Engineer: The target is the mRNA interferase MazF from Actinomycetes: MVNPRFGEVWNAPSGSVLPGGMLCLIVSSDDFNRIRRQYVIVEVVADQLSGDAIICDLGPIGVALTGAPFTVGSSWFAEAESPLAVLDKPIARRAADQIRAILGP

The starting nanobody, numbered sequentially along its chain, is: EVQLVESGGGLVQPGGSLRLSCAASGGTISGAVIGWFRQAPGKEREFVAAIRTSNDSTAYADSVKGRFTISADNSKNTAYLQMNSLKPEDTAVYYCAKIEYRGRTDWGQGTLVTVSS

Structure prediction before any mutation:
Amino acid sequence: MVNPRFGEVWNAPSGSVLPGGMLCLIVSSDDFNRIRRQYVIVEVVADQLSGDAIICDLGPIGVALTGAPFTVGSSWFAEAESPLAVLDKPIARRAADQIRAILGP
Amino acid sequence: EVQLVESGGGLVQPGGSLRLSCAASGGTISGAVIGWFRQAPGKEREFVAAIRTSNDSTAYADSVKGRFTISADNSKNTAYLQMNSLKPEDTAVYYCAKIEYRGRTDWGQGTLVTVSS
């Protein structure tokens, strides 16, 4: 029974069409996650090759694709055991701020 | 498919030091992100440290910051975890893994570190 939290990076095997899942960053708040049993996530990739994309640099882990957030249910993490990284709060906040900035007024 | 083998664990007194090794075969760690993790008896596996081997960027869990140092030697296809100022709560089986962005994380058998008087 896992409980992904804001700022955590997870391999989510059950949530991907590819074998072994995808790496994702939790950007929704702990309260939202608990109340909804849902998570707003962004994919984490090794490097960003384009200068146009909305991304957040996560340091050694890679870059978060903050231009493409989406919502998943708890089944996304059914086979996951633990986070693969826990971001420093300022980095996690920057990722969330970028997502907020793409929303309309 | 990279296979990673941990070594360097053992029994050490509180305040002591150990260096763990994570040797890779069947693929390279160059350009990869290598993480160290640990699992104490009855607890969940937890993140310890990570390094991006291309630029030596690092991250650490708060519980080990200032005491542990992760490093990599791409020419030896090996990552390391230098553990200083060890405490009894650092007692765990330590694992290394290559971070997979699309794929399963392959866990090895780990290396046991026991910090005890």

Analyst: All the structures and binding changes here are computed predictions, not observations.

Engineer: With G103R and R104N together in CDR3, is binding tightened or loosened?

Analyst: Tightened, by the look of the prediction, so both mutations are carried forward. Arg103 keeps the backbone hydrogen bond that glycine makes to the target's Asn11 and adds a backbone-to-backbone bond with Gly20. Arg104 only grazes the target's Gly20, while Asn104 lightly touches Asn11 and Ser14 as well. The extra bond may help, but neither mutation can be credited alone.

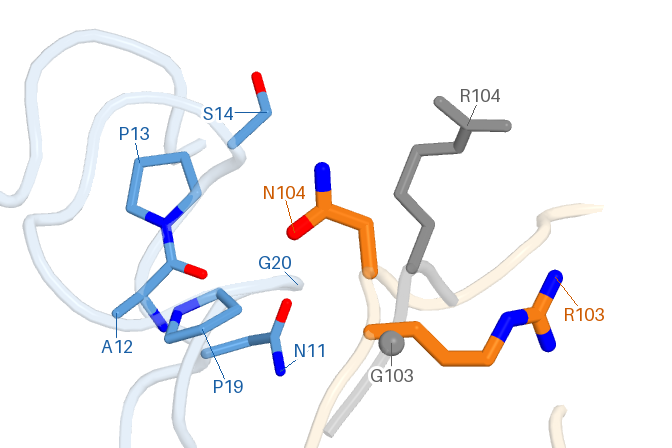
G103R and R104N near the target's Asn11, Ser14 and Gly20, with old side chains gray, new ones orange and target residues blue. Dashes in these pictures mark polar contacts in a single prediction; the text follows the consensus of the predictions, so the two can differ.

Engineer: How does the R52K mutant, in CDR2, rank against the best design so far?

Analyst: Far below it in predicted binding. Arg52 packs on the target's Pro60 and hydrogen-bonds to the backbone of Ala46 and Pro60. The lysine mutant cannot be placed reliably. Lysine keeps the charge, so what is missing is probably arginine's flat guanidinium group, which can bridge separate backbone carbonyls.

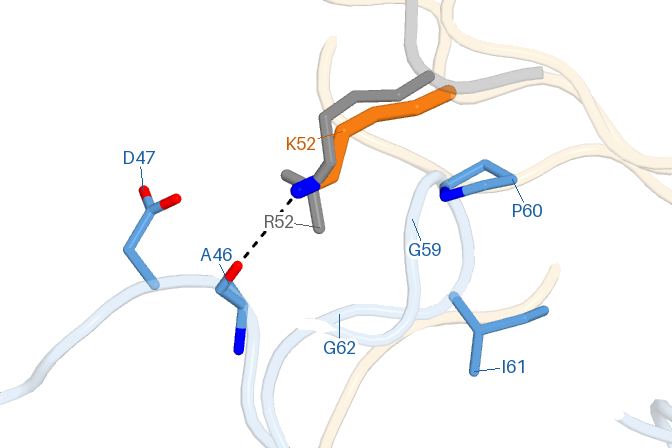
R52K beside the target's Ala46, Asp47 and Pro60.

Engineer: Does Y101V, in CDR3, make the binder stick better?

Analyst: No, it is predicted to bind far worse. Tyr101 lies against the target's Leu23, Val44, Val45 and Ala46, pairs its backbone with Leu23 and hydrogen-bonds to the backbone of Ile61. Valine yields no dependable pose. It is presumably too short to fill this hydrophobic site, and it has no hydroxyl to offer.

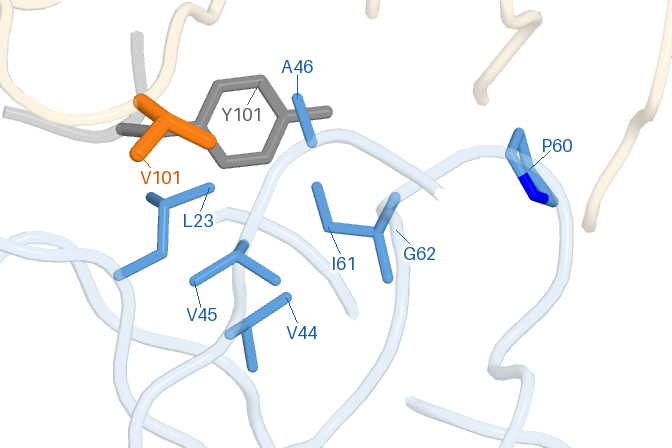
Y101V among the target's Leu23, Val44, Val45, Ala46 and Ile61.

Engineer: Would N104W count as an affinity-maturing mutation?

Analyst: No, it sharply erodes predicted affinity. The binder's Asn104 only brushes the target's Asn11, Ser14 and Gly20, and with tryptophan the binding pose is uncertain. A rigid indole may not fit here, although the light contacts of asparagine do not establish why.

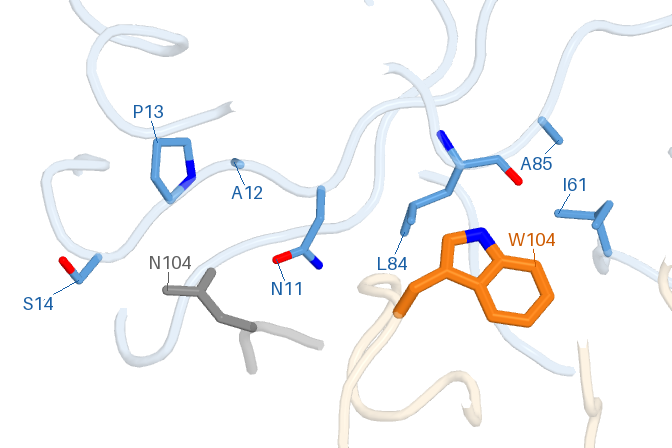
N104W, overlaid on the earlier design's pose, near the target's Asn11, Ser14 and Leu84.

Engineer: Does T105V, further along CDR3, tighten or loosen binding?

Analyst: It loosens it, according to the model. Threonine scarcely reaches the target's Asn11 and Leu84, whereas valine packs on both. The binder's Ile99 gains packing too, and its Val33 moves from the target's Pro60 to Ile61. However, the binder's Phe47 loses Leu84, and Tyr101 loses its backbone pairing with Leu23. The added hydrophobic contact seems not to repay those losses.

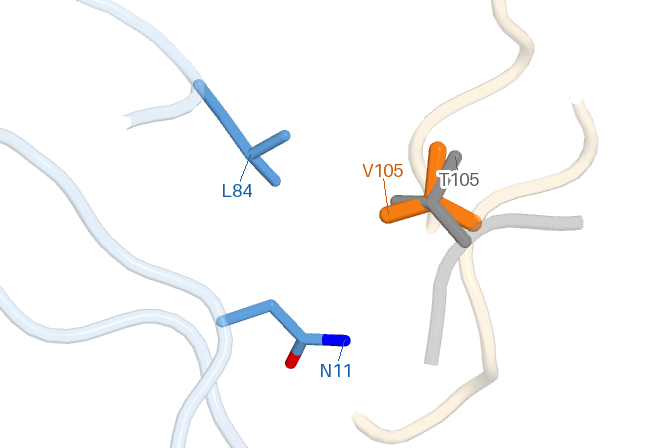
T105V next to the target's Asn11 and Leu84.

Engineer: Where does V33T, in CDR1, stand against the best design so far?

Analyst: Above it in predicted binding, so Thr33 is kept. Valine simply packs on the target's Pro60. Threonine, nearly the same shape, preserves that packing and adds a hydrogen bond to Pro60's backbone. That bond probably explains the gain, even though the binder's Arg52 lets go of Ala46.

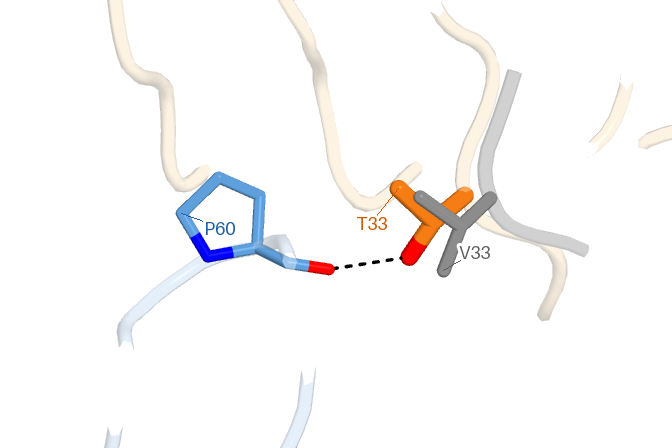
V33T against the target's Pro60.

Engineer: Do I99L and Y101N, both in CDR3, give a stronger grip?

Analyst: No, the expected grip is far weaker. In the best design so far, Ile99 hardly touches the target's Leu23, while Tyr101 packs from Leu23 across to Ile61. The mutant has no trustworthy pose. Replacing the ring with a small polar amide is the likelier cause, given Y101V, but leucine's effect cannot be separated.

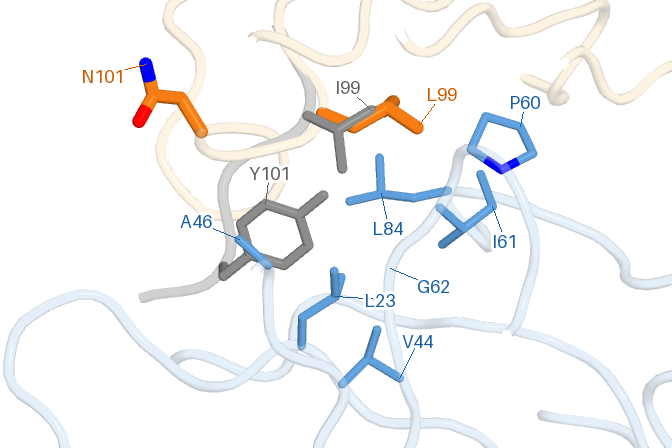
I99L and Y101N, overlaid on the earlier design's pose, near the target's Leu23, Ile61 and Leu84.

Engineer: Would E100I with Y101I mature affinity?

Analyst: No, computed affinity falls steeply, and the model cannot settle on a pose. The binder's Glu100 makes only glancing contact with the target's Asn11 and Leu23. Isoleucine at 101 is hydrophobic but lacks tyrosine's reach and its hydroxyl for the target's Ile61 backbone. That could be enough, though either mutation may contribute.

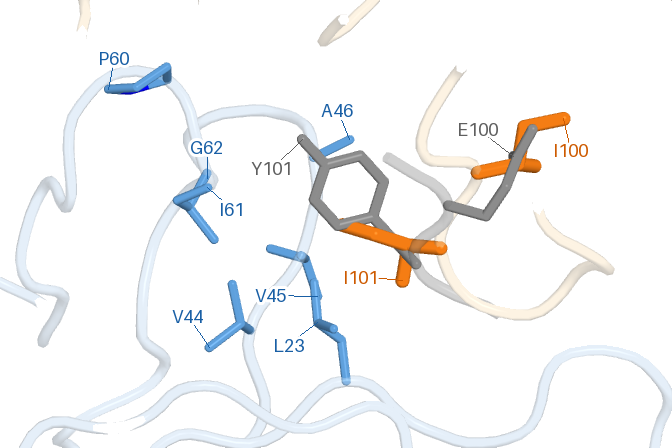
E100I and Y101I near the target's Leu23, Val44, Ala46 and Ile61.

Engineer: With S57N in CDR2, is binding tighter or looser?

Analyst: Seemingly neither in the prediction, so serine stays. Ser57 packs on the target's Pro60, whereas asparagine only skims it. Meanwhile the binder's Arg52 regains its bond to the backbone of Ala46. These changes may cancel, or position 57 may matter little.

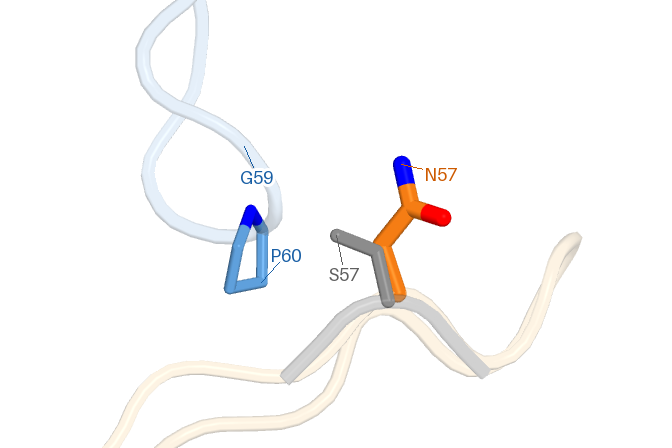
S57N beside the target's Gly59 and Pro60.

Engineer: How should Y101F be ranked against the best design so far?

Analyst: Far below it for modelled binding. Phenylalanine packs on all the target residues that tyrosine does, plus Gly62, and the binder's Ile99 gains packing on Leu23. But the hydrogen bond to the target's Ile61 backbone goes with the hydroxyl, and the backbone pairing with Leu23 disappears too. Packing alone appears insufficient, and the hydroxyl may hold the loop in register.

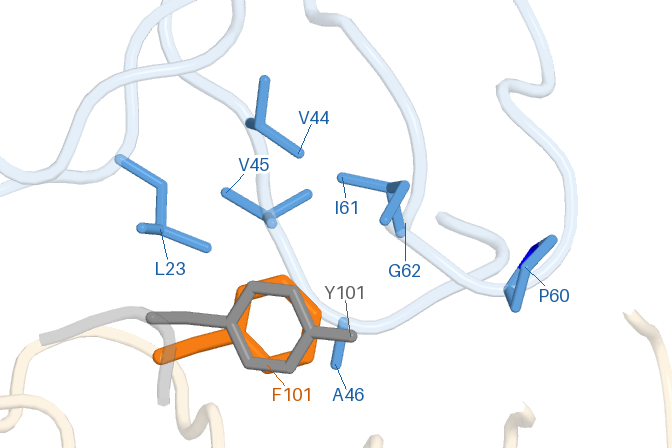
Y101F among the target's Leu23, Val44, Val45, Ala46, Ile61 and Gly62.

Engineer: Does S57R make the binder hold on better?

Analyst: No, predicted binding stays roughly where it is, and serine is retained. Arginine keeps the packing on the target's Pro60, extends it to Gly59 and forms a salt bridge with the target's Asp57. The binder's Glu44 also meets Ser82, and Arg52 recovers its bond to Ala46. These contacts do not explain the flat result, though an exposed salt bridge often gains little over contact with water.

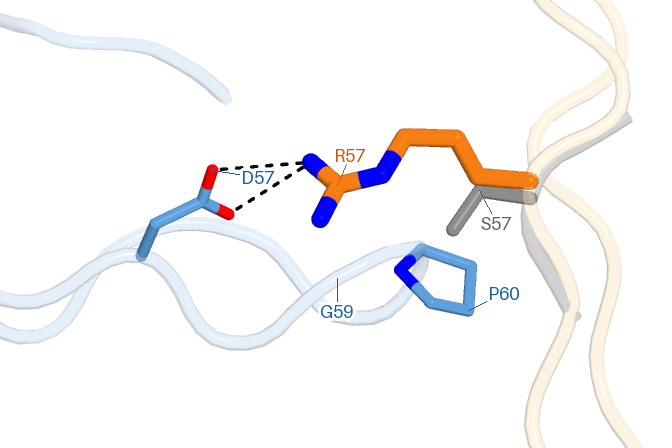
S57R near the target's Asp57, Gly59 and Pro60.

Engineer: Is R103F an affinity-maturing mutation?

Analyst: No, it greatly reduces predicted affinity. Phe103 retains the backbone bond to the target's Asn11 but loses the one Arg103 makes with Gly20. New packing by the binder's Phe47 on Ile61 and Ile99 on Leu84 does not compensate. Since the lost bond involves only backbone atoms, the side chain may act by influencing the loop's shape.

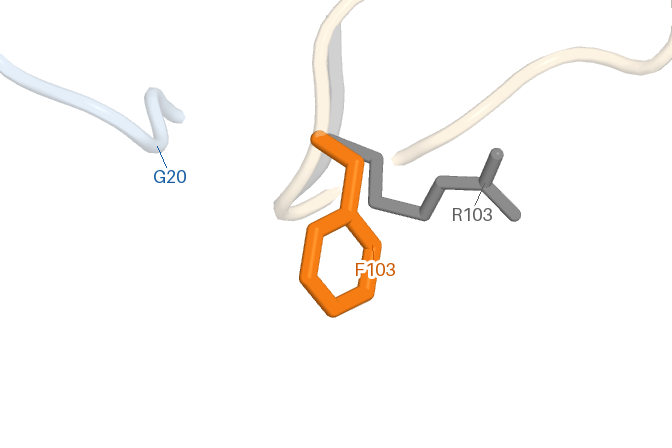
R103F beside the target's Gly20.

Engineer: Does A59L, in CDR2, tighten binding or loosen it?

Analyst: It tightens it in the model, and Leu59 joins the best design so far. Alanine packs only on the target's Pro60, while leucine also reaches Ile61 and Leu87. The binder's Phe47 picks up Val86, and Arg52 bonds to Ala46 again. Leucine seems to fill a hydrophobic gap that alanine leaves open.

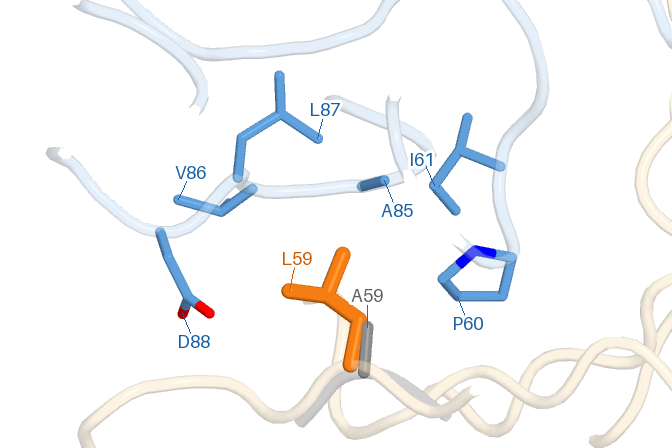
A59L among the target's Pro60, Ile61 and Leu87.

Engineer: How does T33W compare with the best design so far?

Analyst: It ranks far lower in predicted binding. Thr33 both packs on the target's Pro60 and bonds to its backbone, and the tryptophan mutant has no reliable placement. Valine fits here without that bond, so the indole's bulk is the likely problem.

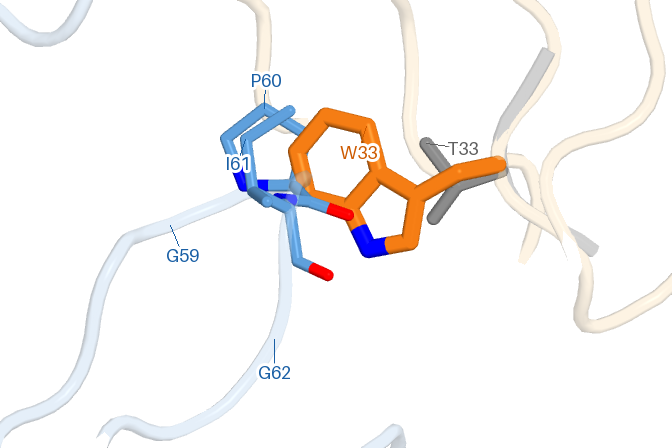
T33W, overlaid on the earlier design's pose, near the target's Gly59, Pro60 and Ile61.

Engineer: Does E100S improve the binder's hold?

Analyst: No, the hold is predicted to be much weaker. Glu100 has only marginal contact with the target's Leu23, and serine likewise just grazes Leu23 and Asn11, so direct contacts do not explain it. The neighboring Tyr101, however, loses its backbone pairing with Leu23. Glutamate may support the CDR3 conformation that presents the tyrosine.

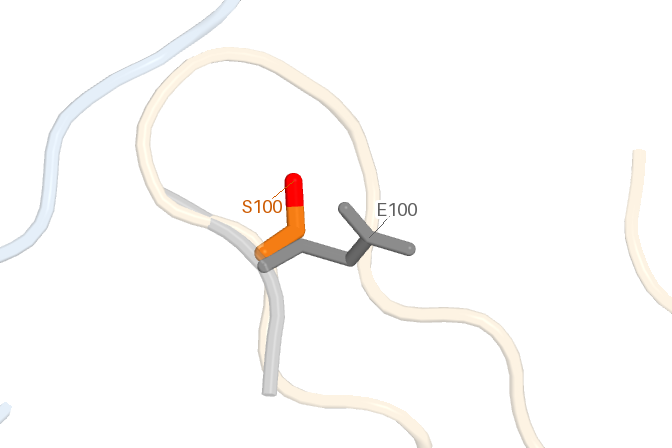
E100S, with no target residue close enough to be drawn.

Engineer: Would L59F mature affinity?

Analyst: No, expected affinity drops heavily. The binder's Leu59 nestles against the target's Pro60, Ile61 and Leu87, but phenylalanine leaves the pose in doubt. With leucine favored over both alanine and phenylalanine, the space probably has a size or shape limit that the rigid ring exceeds.

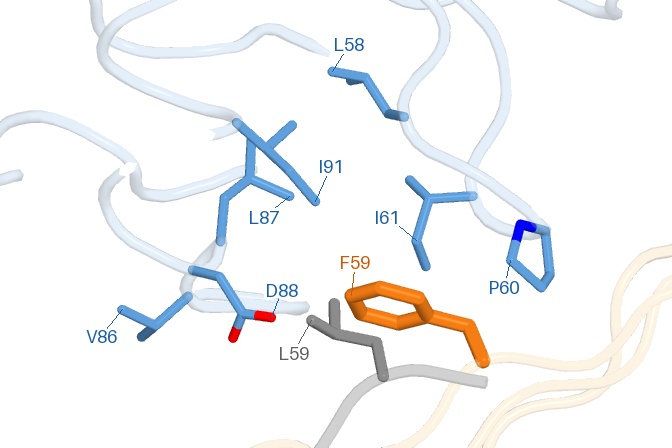
L59F near the target's Pro60, Ile61, Val86 and Leu87.

Engineer: Which design is best overall?

Analyst: The one carrying V33T, A59L, G103R and R104N. It is predicted to bind far better than the starting design, with a confidently modelled interface.

Its sequence is: EVQLVESGGGLVQPGGSLRLSCAASGGTISGATIGWFRQAPGKEREFVAAIRTSNDSTLYADSVKGRFTISADNSKNTAYLQMNSLKPEDTAVYYCAKIEYRRNTDWGQGTLVTVSS

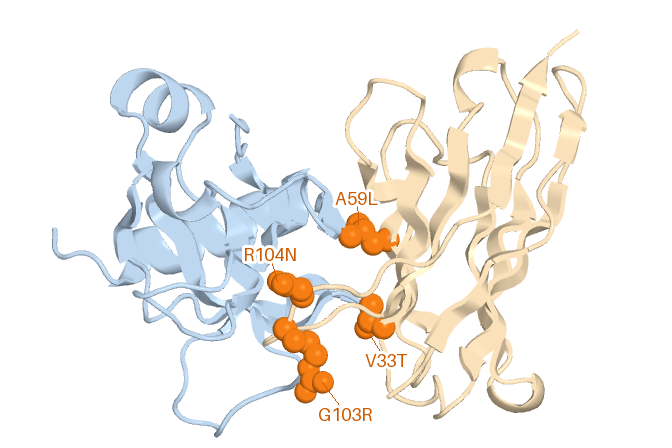
The final complex, with the target pale blue, the binder pale orange and the side chains that differ from the start as orange spheres.

Engineer: What does this target want from a binder?

Analyst: The predictions favor hydrophobic packing paired with hydrogen bonds to the target's backbone. The binder's position 101 calls for tyrosine, with its ring against the target's Leu23 and Val44 to Ala46, and its hydroxyl toward Ile61. Around the target's Pro60, they favor a small hydroxyl-bearing threonine at 33, arginine at 52 and a medium-sized aliphatic leucine at 59. Position 57 accepts serine, asparagine or arginine about equally.

In CDR3, they favor keeping Glu100, Thr105 and the Arg103 and Asn104 pair. The binder's Arg102 forms a salt bridge with the target's Glu43, its framework Phe37, Phe47 and Trp107 cover Leu84, and its Arg45 and Lys65 pair with Glu81 and Asp88, though none of these is varied here.

The predictions argue against large aromatics at 33, 59, 103 and 104, lysine at 52, and mutations that disturb Tyr101's backbone pairing with the target's Leu23, even when they add packing elsewhere.